Target, an antitoxin Xre/MbcA/ParS-like toxin-binding domain-containing protein from Sphingopyxis: MPAARARTNPFRRRRPFAPLPPQEAKRQGAISALAFQLLGGRDPALTFLNGESAELRGRPIAIATLSDTGYALVEREIRSRAAETGERHVR

Starting nanobody: QLQLVESGGGLVQAGGSLRLSCTASGSTYAMGWFRQGPGKEREFVAYILVGSGRTYYADSVKGRFTISRDNAKNTLYLQMNSLKSEDTAVYYCAAIPLGGNYRDVWGKGTRVTVSS

The site combined a target loop, Glu55 to Arg59, with a largely helical surface from Ala62 to Ser80 and the helical residue Glu24. Target Leu56, Leu66, Ala72 and Leu73 offered nonpolar surface, while Glu24, Glu55, Arg76 and Glu77 offered charged partners. Numbering is sequential along each chain, with no antibody scheme. All structures and shifts in binding came from computation, and none was checked by experiment.

## Mutant 1: positions 54 and 103

Arg54Tyr+Arg103Leu replaced two binder arginines. Arg54 had formed salt bridges with target Glu55 and Glu77, while Arg103 had paired with target Glu24 and rested against Leu66. The mutant was predicted to bind far worse than the starting design. It could not be placed reliably, perhaps because neutral side chains left those glutamates unpaired.

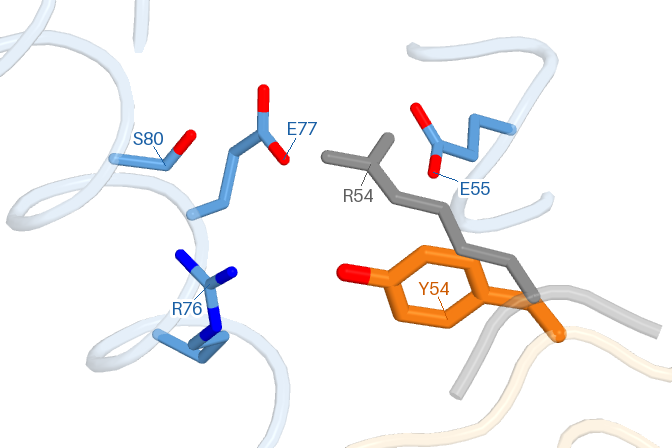
Arg54Tyr near target Glu55 and Glu77, with the old side chain gray, the new one orange and target residues blue. The close-ups each come from a single predicted structure, whose polar contacts are dashed; some don't hold up in repeat predictions, and the text doesn't count them.

## Mutant 2: positions 96 and 103

Ile96Tyr+Arg103Met enlarged a residue lying against target Thr69 and removed the charge facing target Glu24. The pair was predicted to impair binding. No dependable complex emerged, so crowding and the lost charge both remained possible causes.

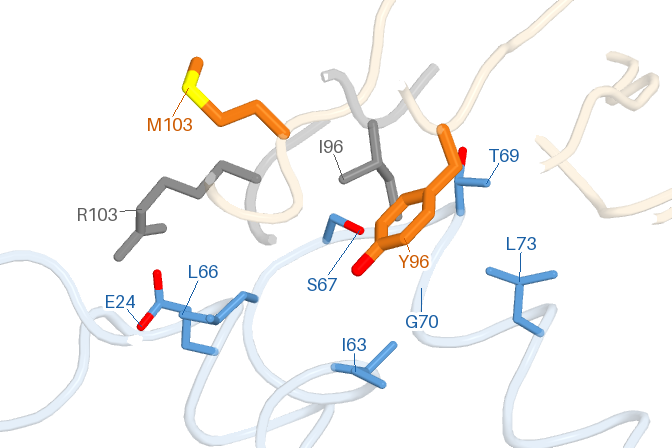
Ile96Tyr+Arg103Met near target Glu24, Leu66 and Thr69.

## Mutant 3: positions 54 and 103

Arg54His+Arg103Tyr put rings in place of the arginines that paired with target Glu55, Glu77 and Glu24. This was a far poorer predicted binder, with an uncertain orientation. Histidine is mostly uncharged at neutral pH, so probably neither ring could supply a salt bridge.

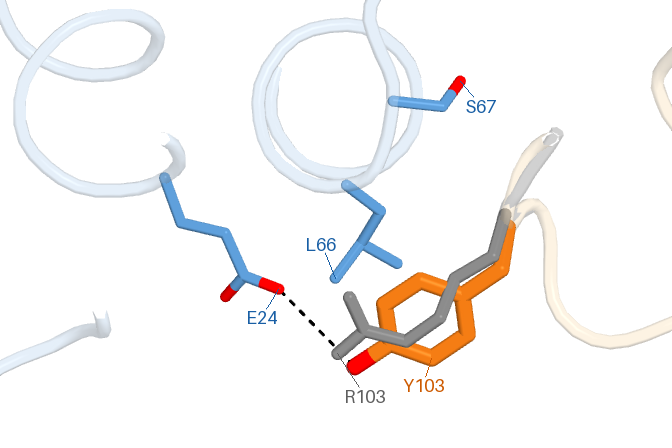
Arg103Tyr beside target Glu24 and Leu66.

## Mutant 4: positions 54 and 101

Arg54His+Asn101Phe changed the partner of target Glu55 and Glu77, plus an asparagine that grazed target Leu66. It was predicted to be severely damaging, and its placement was unresolved. Binder Arg103 was intact here, which cast suspicion on losing Arg54, although the phenylalanine could have contributed.

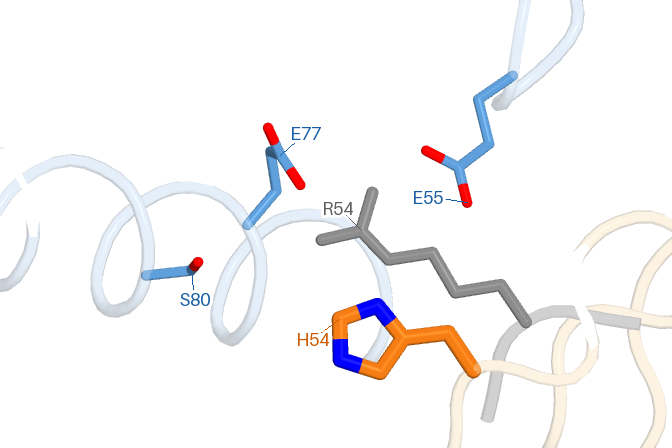
Arg54His beside target Glu55, Glu77 and Ser80.

## Mutant 5: position 51

Gly51Asn added a side chain where the binder made no lasting contact. It was predicted to be tolerated, and the starting design remained the current lead. The asparagine found no steady partner, while binder Tyr47 and Tyr102 lost hydrogen bonds to the target backbone at Ala72 and Arg57, respectively.

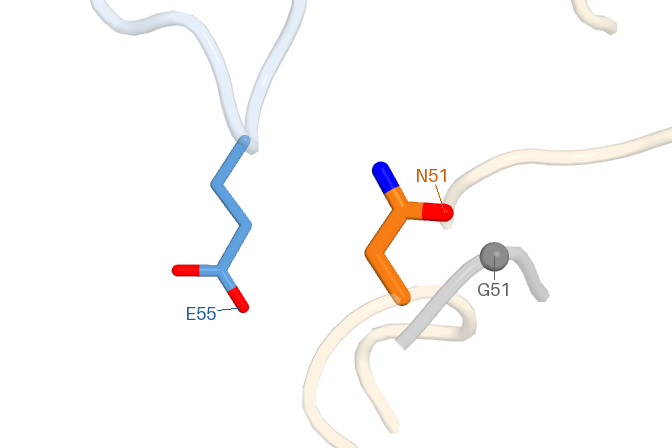
Gly51Asn near target Glu55.

## Mutant 6: positions 51 and 52

Gly51Asn+Ser52Asn repeated that mutation and replaced a serine hydrogen-bonded to target Glu55. The mutant was predicted to bind better and became the current lead. Asn52 kept the bond, Asn51 brushed target Glu55 and Arg57, and binder Tyr47 lost its hydrogen bonds to the target backbone. Since Gly51Asn alone had been neutral, the longer polar side chain at 52 probably helped, possibly together with its neighbour.

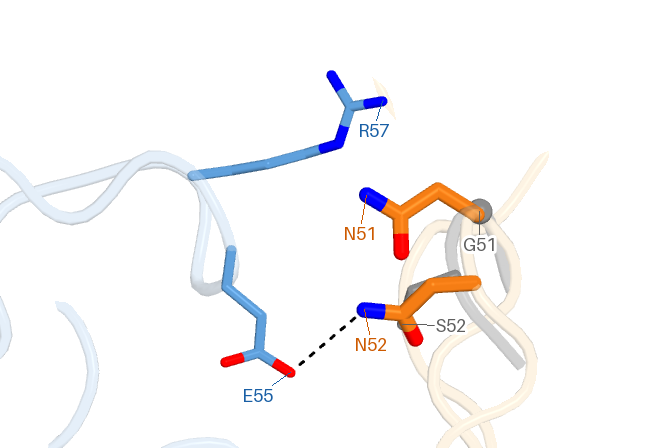
Gly51Asn+Ser52Asn beside target Glu55 and Arg57.

## Mutant 7: position 94

Ala94Glu lengthened a residue that only just reached target Thr69. It was predicted to impair binding greatly. No trustworthy arrangement was found, and a charged group may have been hard to accommodate in the space of a methyl.

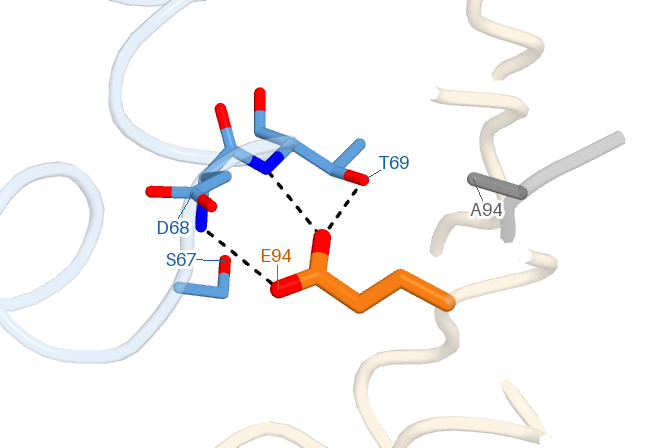
Ala94Glu near target Ser67, Asp68 and Thr69.

## Mutant 8: positions 47, 54, 96 and 104

Tyr47Leu+Arg54Asn+Ile96Asn+Asp104Thr spanned the interface. Tyr47 had lain against target Leu73 and Arg76, Arg54 had paired with target Glu55 and Glu77, Ile96 had touched target Thr69, and Asp104 had hydrogen-bonded to target Asp68 and Thr69. The mutant was predicted to bind far worse. Leu47 still packed, and Asn54 bonded to target Glu55, Asn96 to target Thr69, and Thr104 to target Ser67 and Thr69. These neutral bonds apparently could not replace the lost salt bridges, including one between binder Arg42 and target Asp68, but no single mutation could be blamed.

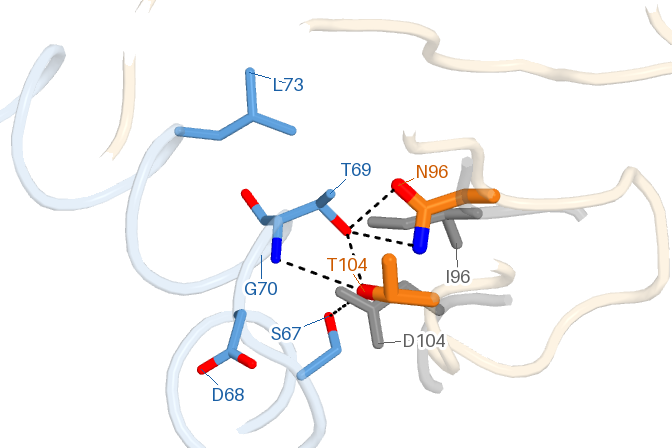
Ile96Asn+Asp104Thr around target Ser67, Asp68 and Thr69.

## Mutant 9: positions 29, 47, 51 and 52

Tyr29Arg+Tyr47Ile+Asn51Ser+Asn52Gly replaced one tyrosine on target Leu56 and Arg57, another on target Leu73 and Arg76, and both asparagines near target Glu55. This better predicted binder became the current lead. Ile47 retained contact with target Leu73 and Ser51 hydrogen-bonded to target Arg57, while Arg29 and Gly52 made little or no contact. Binder Phe34 gained packing against target Ala72, and binder Tyr56 a hydrogen bond to target Glu77. The benefit may therefore have come from a collective resettling of the interface.

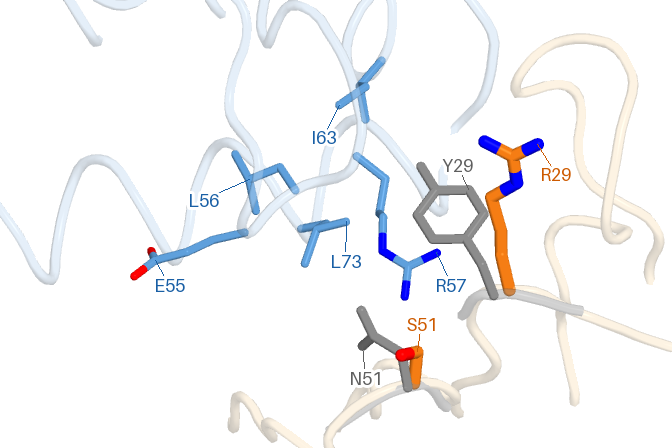
Tyr29Arg+Asn51Ser near target Glu55, Leu56 and Arg57.

## Mutant 10: position 104

Asp104His replaced the aspartate that bonded to the side chain of target Thr69 and the target backbone at Asp68 and Thr69. It was predicted to be highly damaging. Histidine kept only the bonds to Thr69, and binder Tyr57 and Asp59 lost their links to target Arg76. A compact carboxylate probably suited the start of this helix, where backbone amides are typically exposed, better than a ring.

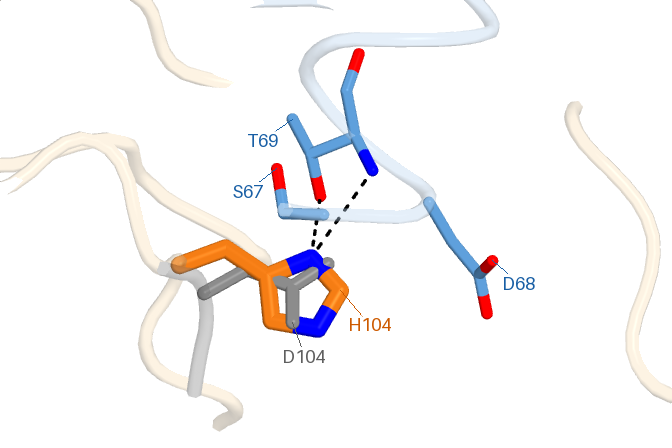
Asp104His beside target Ser67, Asp68 and Thr69.

## Mutant 11: position 94

Ala94Asn placed an amide where alanine had skimmed target Thr69. The mutant was predicted to bind worse. Asn94 hydrogen-bonded to that threonine, but binder Arg42 lost its salt bridge to target Asp68, and binder Tyr57 its backbone bond to target Arg76. Together with Ala94Glu, this suggested limited room at 94.

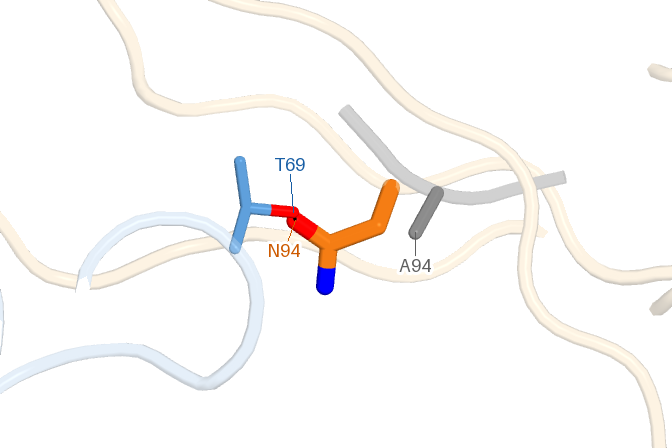
Ala94Asn next to target Thr69.

## Mutant 12: position 51

Ser51Pro removed a hydroxyl from a residue that hydrogen-bonded to target Arg57. It was predicted to improve binding and was carried forward. Proline packed against that arginine, and binder Leu49, Tyr56 and Tyr102 gained contact with target Leu56, Glu77 and Gly58, respectively, though Tyr102 lost its bond to the target Arg57 backbone. The ring may have held the binder loop in a favourable shape.

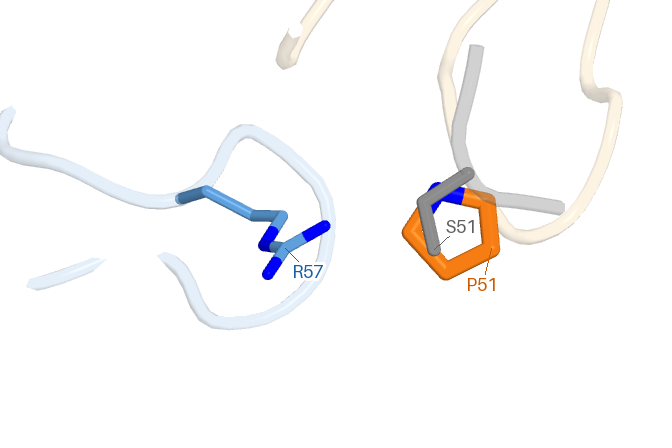
Ser51Pro beside target Arg57.

## Mutant 13: position 98

Leu98His altered a residue in glancing contact with target Arg57. Predicted binding was essentially unchanged, so the current lead kept leucine. Histidine made no persistent contact, consistent with a peripheral position.

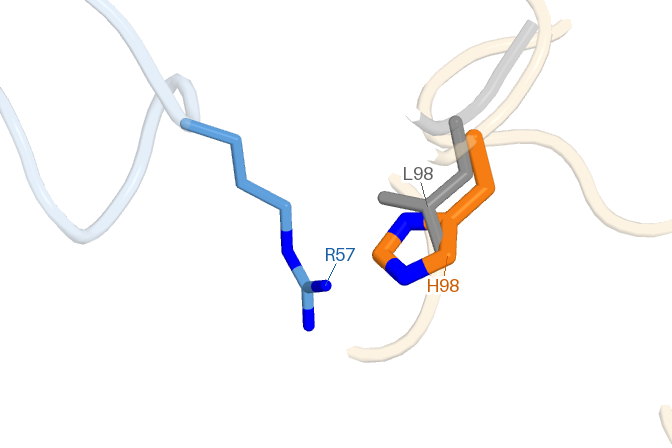
Leu98His near target Arg57.

## Mutant 14: position 29

Arg29Tyr restored the original tyrosine in place of an arginine that by now bonded to the backbone of target Arg57. It was predicted to be advantageous and joined the current lead. Tyr29 hydrogen-bonded to the backbone of target Leu56 and leaned on target Leu73. A nonpolar ring with a polar tip plausibly suited this mixed surface.

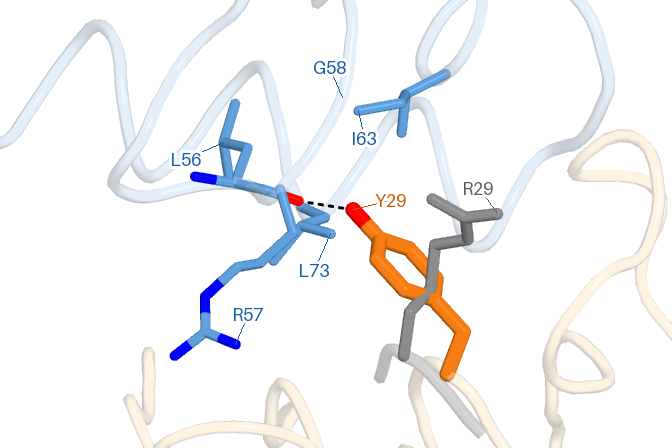
Arg29Tyr among target Leu56, Arg57 and Leu73.

## Mutant 15: position 102

Tyr102Asn shrank a residue that covered target Ala62, Ile63 and Leu66 and bonded through its backbone to target Ser67. The result was a poorer predicted binder. Asn102 retained only the Ile63 contact, probably being too small and polar to cover this patch.

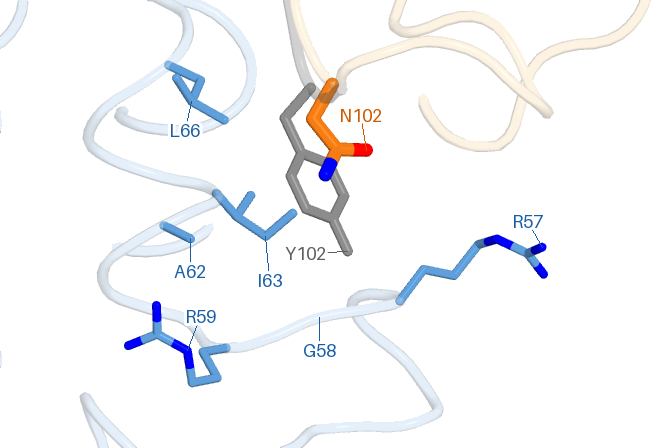
Tyr102Asn near target Ala62, Ile63 and Leu66.

## Mutant 16: positions 49, 51, 52 and 101

Leu49Phe+Pro51Ser+Gly52Asn+Asn101Gly changed a leucine resting on target Leu56, two residues grazing target Arg57, and one grazing target Leu66. The mutant was predicted to bind far worse. Phe49 reached target Leu73 and Asn52 bonded to target Glu55, but binder Tyr56 lost packing against target Leu73 and Glu77, and binder Tyr57 lost its bond to target Arg76. Added bulk or an altered loop may have displaced that strand, though the causes could not be separated.

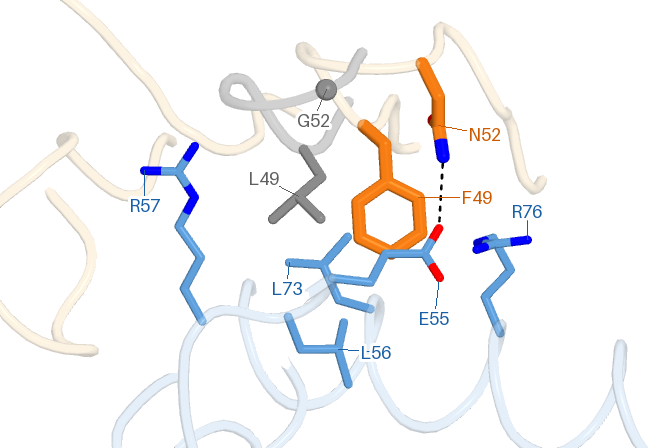
Leu49Phe+Gly52Asn near target Glu55, Leu56 and Leu73.

## What the predictions favoured

Mutant 14 was the best overall and was predicted to bind far better than the start, with a confidently modelled interface. Its net mutations were Tyr47Ile+Gly51Pro+Ser52Gly.

Final sequence: QLQLVESGGGLVQAGGSLRLSCTASGSTYAMGWFRQGPGKEREFVAIILVPGGRTYYADSVKGRFTISRDNAKNTLYLQMNSLKSEDTAVYYCAAIPLGGNYRDVWGKGTRVTVSS

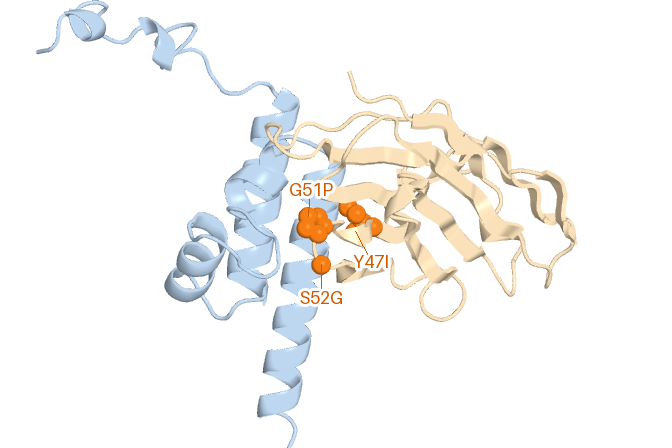
The final complex, with the target pale blue, the binder pale orange and side chains that differ from the start as orange spheres.

The predictions favoured complementary charges around nonpolar packing. Binder Arg54 faced target Glu55 and Glu77, and binder Arg103 faced target Glu24, although neither arginine was mutated alone. Single mutations supported aspartate at 104 against target Thr69, tyrosine at 102 over target Ala62, Ile63 and Leu66, tyrosine at 29 by target Leu56 and Leu73, and proline at 51 beside target Arg57. The final model also held aliphatic side chains at binder 47, 49 and 96 and aromatics at 34, 44 and 56, none tested individually.

The changes to avoid were neutralising Arg54 or Arg103, enlarging Ala94, replacing Asp104 and shrinking Tyr102. New local contacts did not guarantee better predicted binding, and every mutant that lost the bond between the binder Tyr57 backbone and target Arg76 was predicted to bind worse.